# Designing a nanobody against a carrier domain-containing protein

The target is a carrier domain-containing protein from Paenibacillaceae.

Target sequence: MSMAAEALTGKVVDIIAGIANRPAAETSAGHSLAEDLGIDSILMLELLARLEEEFGFELEIDDLRPEKLRSVEAVVRFVREKAGS

Starting nanobody, numbered sequentially along the chain: EVQLLESGGGEVQPGGSLRLSCAASGFSLSLGVNSWYRQAPGKQREWVSTIFPSGSAQYAESVKGRFTISRDNAKNTLYLQMSSLRAEDTAVYYCATLLYDPDSPEGGVFVDYWGQGTLVTVKP

Backbone model:
């Protein structure tokens, strides 16, 4: 994993952890947003808005496919794709 | 139970206007990503427009400048204002929404819900 990819991962993890109201150190790539982190419908919308703002992209409806946003690592992958880095 | 019910379709002359409505029940539209799709005879369903919970709207290139999506949260109703209608706009129009379901059997996922459709016919 490159240094740039690691920095992006850290930023995404920090945002997810903040939305879930838990420490970033207790948030791992394998965590499910709903089951492990307790992210509900309102928090999911807040998360998506925060990601758009932080990484400068606009959501598209196809971005909301089930497998893209299920886990921490899926969200990291999604942000990497949208940010084009 | 999540339900979407479209109305407002009908026949119109080229260049005319129509407003489609989609009444939602069982959830708040403000929590969904709300869209219009259409399907012309013999063709695949195509995306028309989406409004996000923030109010941000996106449009297919073929309808930009002619169609406007909007949402009235107090009435829990999604609208599509169509103007400068053309024969190629003839289709069944569907209201759809994506809702995040943290309790679905597959874990937290966005789930698609669809209305039954309303027919718009633009005369040749």
């Amino acid at each position: 994993m490159s240094m740039a990819a690691e920095a992006l991962t850290g930023k995404v993890v920090d945002i997810i952890a903040g939305i879930a109201n838990r420490p970033a150190a207790e948030t791992s790539a394998g965590h499910s947003l709903a089951e492990d982190l307790g992210i509900d419908s309102i928090l999911m919308l807040e998360l998506l808005a925060r990601l758009e703002e932080e990484f400068g992209f606009e959501l598209e409806i196809d971005d909301l496919r089930p497998e893209k946003l299920r886990s921490v690592e899926a969200v990291v992958r999604f942000v990497r794709e949208k940010a084009g880095s | 139970e999540v339900q979407l019910l479209e109305s407002g379709g009908g026949e119109v002359q080229p260049g005319g206007s129509l407003r489609l409505s989609c009444a939602a029940s069982g959830f708040s539209l403000s929590l969904g990503v709300n869209s219009w799709y259409r399907q012309a005879p013999g063709k695949q369903r195509e995306w028309v427009s989406t409004i996000f919970p923030s109010g941000s709207a996106q449009y297919a290139e073929s309808v930009k400048g002619r169609f406007t999506i909007s949402r009235d949260n107090a009435k829990n109703t999604l609208y599509l204002q169509m103007s400068s209608l053309r024969a190629e706009d003839t289709a069944v129009y569907y209201c759809a929404t994506l809702l995040y379901d943290p309790d679905s059997p597959e874990g937290g996922v966005f789930v698609d819900y669809w209305g039954q459709g309303t027919l718009v016919t633009v005369k040749p």

Every structure and binding effect described here is predicted by computation, not measured.

## Candidate 1: What does P53S/Q58Y do in the binder's CDR2?

Result: The predicted effect is strongly negative. In the starting binder, P53 rests on target L45 and Q58 hydrogen-bonds to the backbone of target L59. The candidate cannot be placed reliably on the target, and neither substitution can be blamed alone. The starting sequence remains the working design.

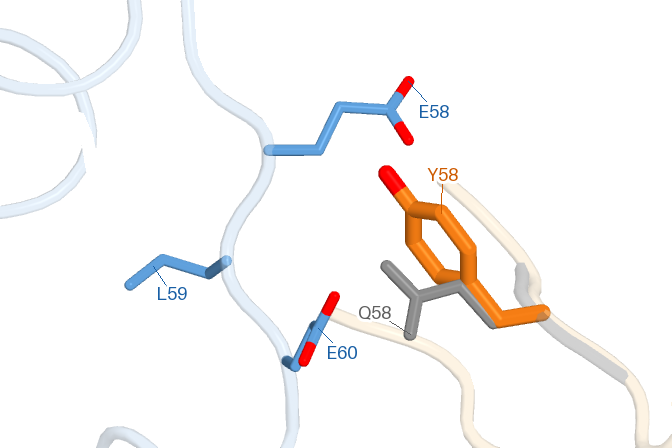
Q58Y overlaid on the earlier pose near target E58, L59 and E60, with the old side chain gray, the new one orange and target residues blue. Each close-up shows one of several predicted models, with close polar atoms joined by dashes; the text follows the consensus of the predictions, so the two can differ.

## Candidate 2: How does F110A in CDR3 fare?

Result: It is predicted to weaken binding greatly and is dropped. Binder F110 lies against a hydrophobic patch formed by target M44, L48, L64 and L69. With alanine, no dependable binding mode emerges, probably because a methyl group cannot cover what the ring covers.

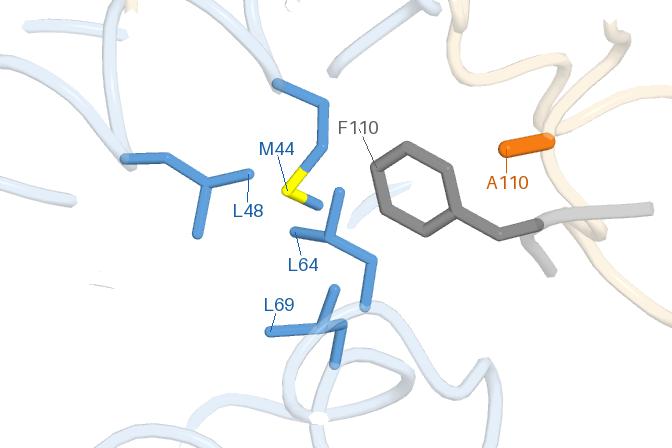
F110A with target M44, L48, L64 and L69.

## Candidate 3: What follows from Y100K in CDR3?

Result: A large negative effect is predicted, so the working design keeps Y100. This tyrosine contacts target D40, S41 and M44 and makes a backbone hydrogen bond to S41. Lysine might seem a good partner for D40, yet the candidate's placement is uncertain. A flexible, charged chain may be a poor replacement for a flat ring.

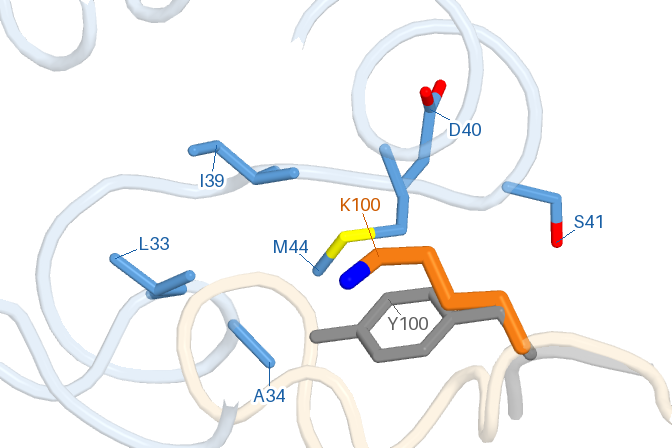
Y100K overlaid on the earlier pose near target I39, D40, S41 and M44.

## Candidate 4: What happens with P102E/F110L in CDR3?

Result: Predicted binding is much weaker, and the pair is set aside. Binder P102 originally touches target D40 while F110 covers the hydrophobic patch, but the candidate gives no trustworthy complex. Glutamate may repel D40, or leucine may fill the patch poorly; the two effects cannot be separated.

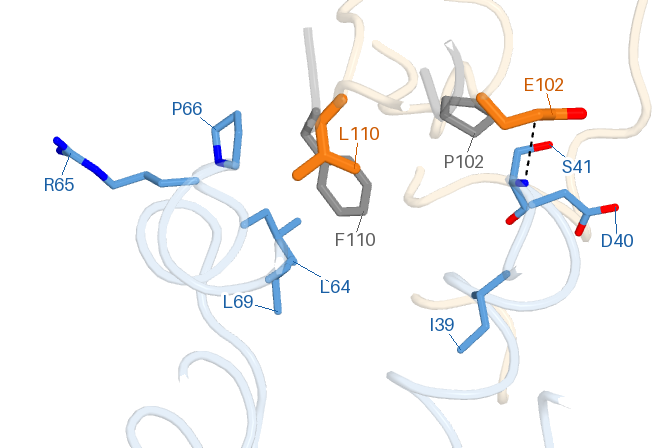
P102E/F110L with target residues including D40, S41, L64 and L69.

## Candidate 5: What is the effect of F52Y in CDR2?

Result: The predicted effect is sharply negative, and F52 stays. Its ring sits against target L59 and E60, whereas the tyrosine version finds no convincing position. Only a hydroxyl is added, which suggests that this site tolerates a polar group at the ring's tip poorly.

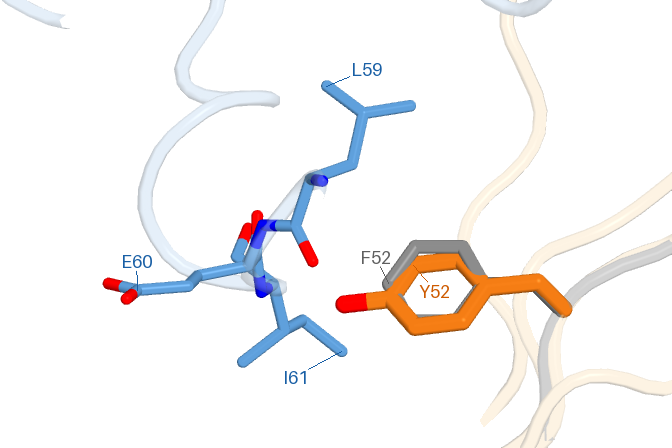
F52Y overlaid on the earlier pose beside target L59, E60 and I61.

## Candidate 6: What does S56R do in CDR2?

Result: It is predicted to strengthen binding and joins the working design. Serine makes no lasting contact with the target. Arginine forms salt bridges with target E52 and E58, lies along E58 and hydrogen-bonds to the backbone of target L59. Its length and positive charge appear to suit this acidic edge of the site.

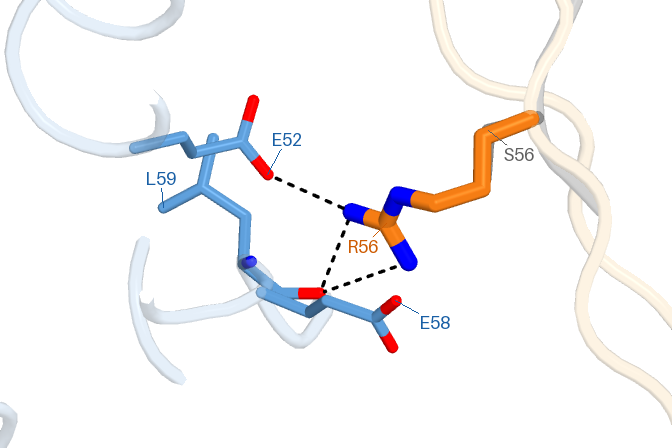
S56R with target E52, E58 and L59.

## Candidate 7: How does F52Y/Y100I, spanning CDR2 and CDR3, fare?

Result: Predicted binding falls steeply, leaving the working design unchanged. Beforehand, binder F52 meets target L59 and E60, and binder Y100 meets target D40, S41 and M44. Afterward, the complex is too uncertain to interpret. F52Y was already very unfavorable alone, so this says little about isoleucine at position 100.

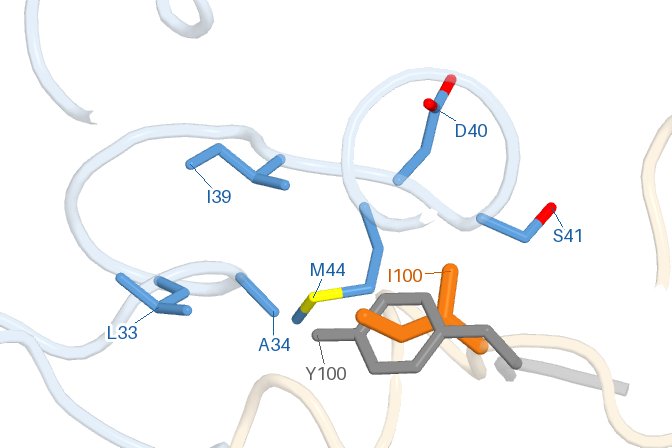
Y100I with target residues including I39, D40, S41 and M44.

## Candidate 8: What follows from F110P in CDR3?

Result: The predicted effect is strongly negative, and F110 is retained. Without its ring against target M44, L48, L64 and L69, the binder again has no reliable placement. Lost hydrophobic coverage is a likely cause, as with alanine, and proline may also distort the loop.

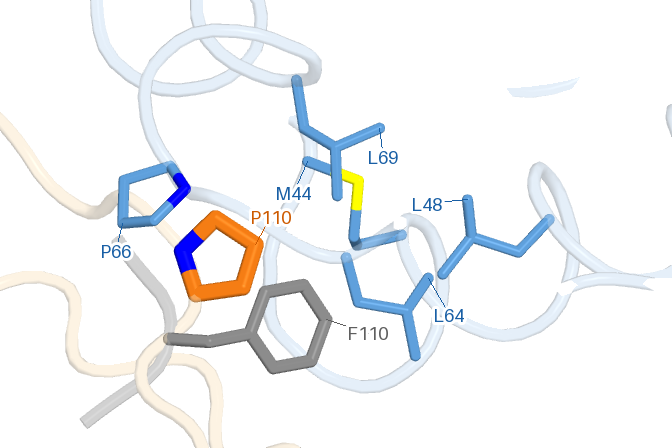
F110P with target M44, L48, L64, P66 and L69.

## Candidate 9: What happens with V33I/L98W in CDR1 and CDR3?

Result: The predicted effect is positive, and both substitutions are carried forward. Each position keeps its partners: binder I33 touches target L64, and binder W98 touches target I61 and L64. Elsewhere, binder F110 gains target L45 while binder F52 loses target E60. Larger side chains may fit this nonpolar surface more snugly, though the pair does not reveal which one matters.

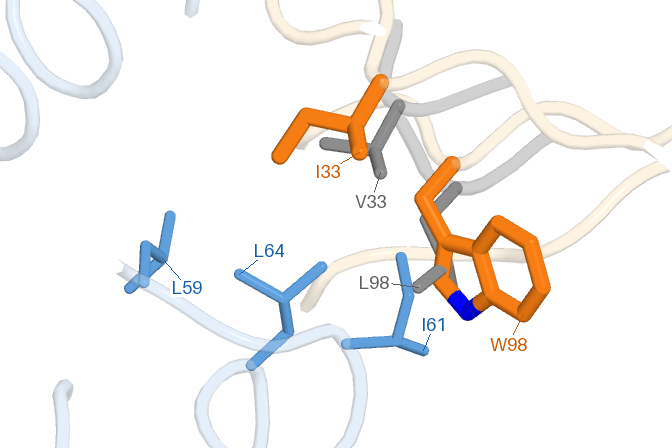
V33I/L98W with target L59, I61 and L64.

## Candidate 10: What is the effect of Y100V in CDR3?

Result: Binding is predicted to weaken greatly, so valine is not adopted. Tyrosine's contacts with target D40, S41 and M44 give way to an ill-defined complex. Since neither charged lysine nor small, nonpolar valine can stand in, the site seems to favor tyrosine's broad aromatic side chain.

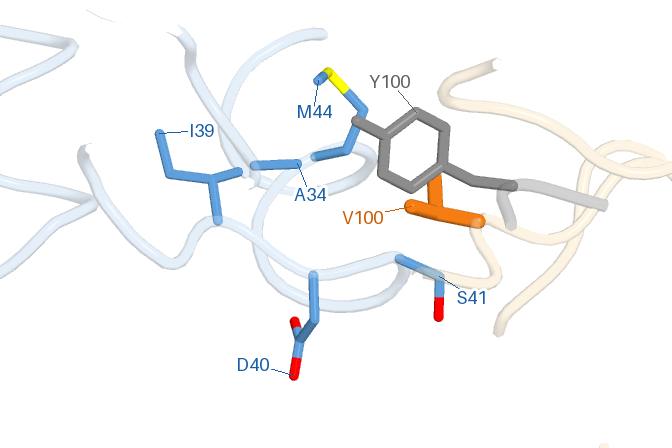
Y100V with target A34, I39, D40, S41 and M44.

## Candidate 11: What does W98K do in CDR3?

Result: The predicted effect is roughly neutral, and the working design keeps W98. Lysine contacts target I61 and L64 as tryptophan does, presumably through its hydrocarbon stem. Binder F52 regains target E60, and binder F110 loses target L45. Position 98 apparently needs no ring, which hints, without proving it, that V33I contributes to the gain in candidate 9.

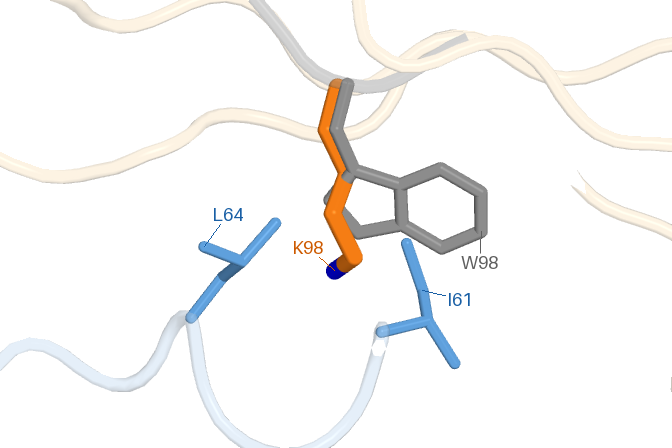
W98K with target I61 and L64.

## Candidate 12: How does F52W in CDR2 fare?

Result: Stronger binding is predicted, and W52 enters the working design. Phenylalanine at this stage touches only target L59, while tryptophan reaches L59, E60 and L64. Binder I33 also picks up target I61. The larger ring probably covers more nonpolar surface, suggesting that tyrosine's difficulty here lies in its hydroxyl more than its bulk.

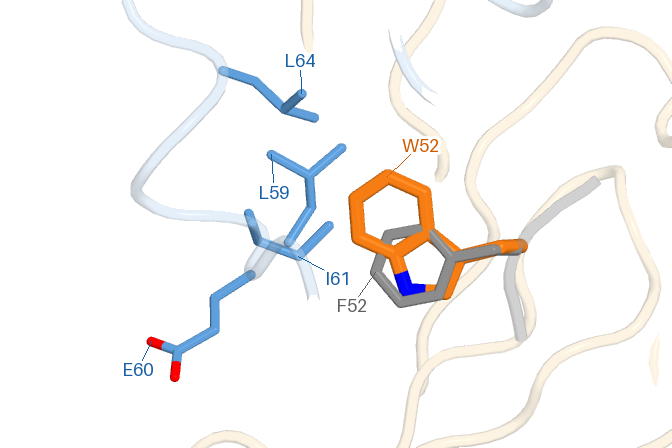
F52W with target L59, E60, I61 and L64.

## Candidate 13: What follows from S35G/P53G in CDR1 and CDR2?

Result: The pair has a positive predicted effect and is kept. The substituted positions themselves lose contact: binder S35 grazes target I61 but G35 has no steady partner, and G53 only brushes target L45, where P53 sat against it.

The gains are nearby. Binder L31 now meets target I42, binder W52 adds target I61, and binder I33 trades target I61 for L45. The small, flexible glycines may let their neighbors settle closer, but neither can be credited alone.

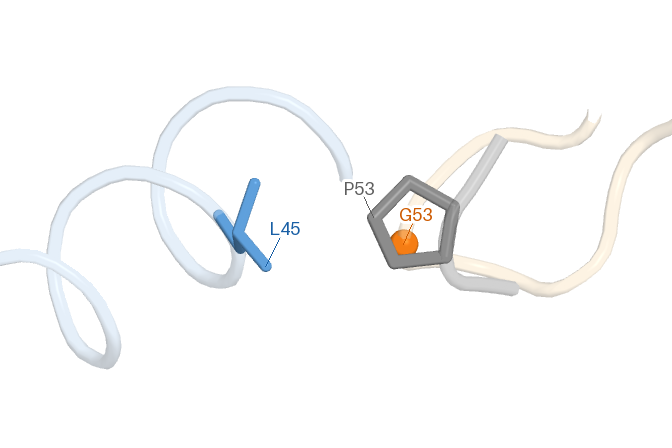
P53G beside target L45.

## Candidate 14: What happens with R56W/G107E in CDR2 and CDR3?

Result: The predicted effect is large and negative, so both are discarded. Binder W56 still lies against target E52 and E58 but lacks arginine's salt bridges and its hydrogen bond to target L59. Binder G107 skims target E35 and R70, while E107 holds no steady contact. Lost charge pairing is a plausible cause, although G107E may contribute.

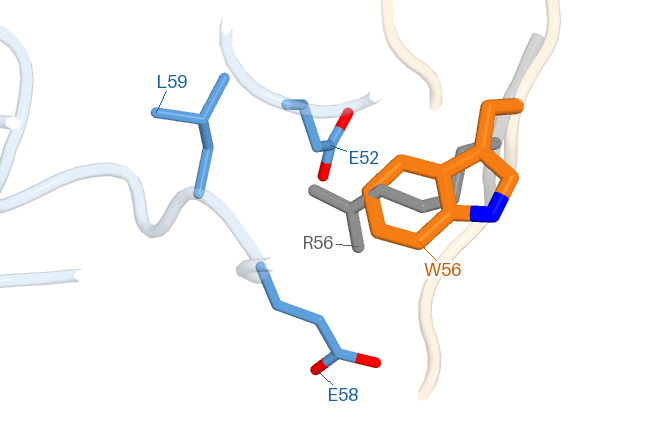
R56W with target E52, E58 and L59.

## Candidate 15: What is the effect of R56Y/P102N in CDR2 and CDR3?

Result: It is predicted to weaken binding, and the working design stands. Binder Y56 touches and hydrogen-bonds to target E58, but the salt bridges and the bond to target L59 disappear. Binder N102 keeps proline's contact with target D40, while binder Y100 loses its backbone hydrogen bond to target S41. The missing charge, a looser CDR3 without proline, or both could be responsible.

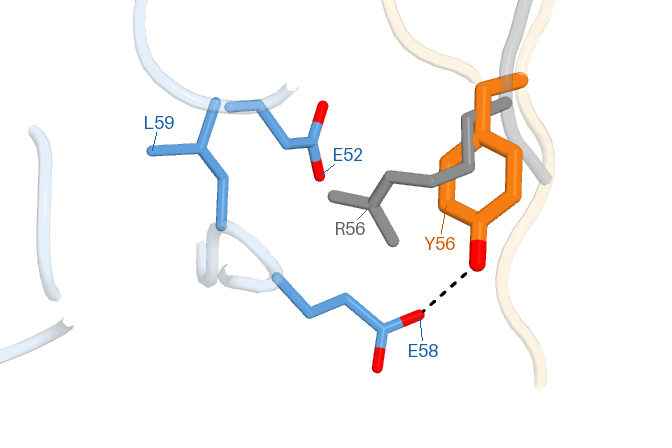
R56Y with target E52, E58 and L59.

## Candidate 16: What does L31T/W52F do in CDR1 and CDR2?

Result: The predicted effect is negative, and neither substitution is kept. Binder T31 touches target I42 as leucine does. Binder F52 retains only target L59, giving up E60, I61 and L64. Elsewhere, binder F110 gains target L45 and binder Y100 loses its backbone hydrogen bond to target S41. A cost from the smaller ring would agree with candidate 12, though L31T may share responsibility.

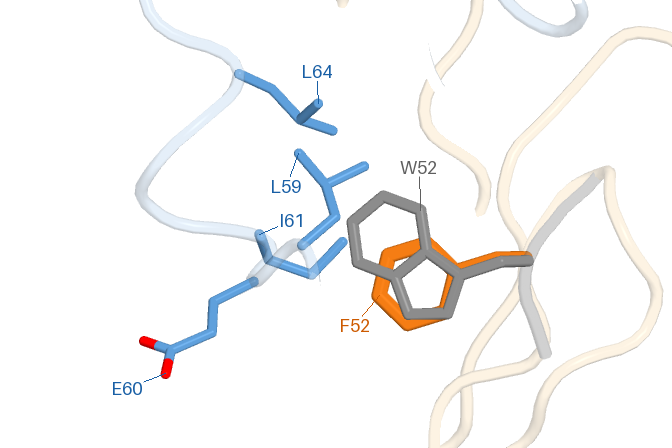
W52F with target L59, E60, I61 and L64.

## The final design

The best design is candidate 13, which carries V33I/S35G/F52W/P53G/S56R/L98W. It is predicted to bind much more strongly than the starting nanobody, and its interface is modelled with confidence.

Final sequence: EVQLLESGGGEVQPGGSLRLSCAASGFSLSLGINGWYRQAPGKQREWVSTIWGSGRAQYAESVKGRFTISRDNAKNTLYLQMSSLRAEDTAVYYCATWLYDPDSPEGGVFVDYWGQGTLVTVKP

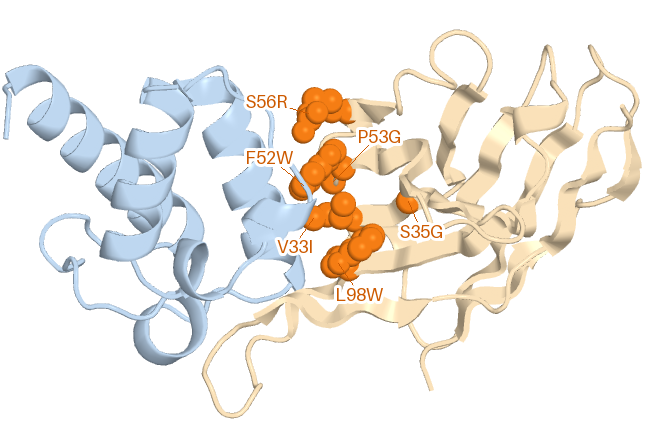
The whole final complex, with the target pale blue, the binder pale orange and side chains that differ from the start as orange spheres.

## What this target wants from a binder

The predictions favor aromatic anchors on a largely hydrophobic surface, with a positive charge at its edge. Binder F110 covers target M44, L48, L64 and L69. Binder Y100 lies on target I39, D40, S41 and M44, and binder W52 spans target L59, E60, I61 and L64. At binder position 56, arginine is favored, pairing with target E52 and E58 and joining binder Q58 in hydrogen-bonding to the backbone of target L59.

Around these anchors, the favored design places nonpolar L31 on target I42 and I33 on target L45 and L64. Binder position 98 accepts tryptophan or lysine about equally, so a long side chain reaching target I61 and L64 may suffice. Glycines at binder positions 35 and 53 are favored as a pair.

The predictions argue against shrinking binder F110, replacing Y100 with lysine or valine, and putting tyrosine at position 52. Exchanging R56 for an aromatic residue, replacing P102, and introducing P53S or Q58Y also call for caution, though that evidence comes only from paired substitutions.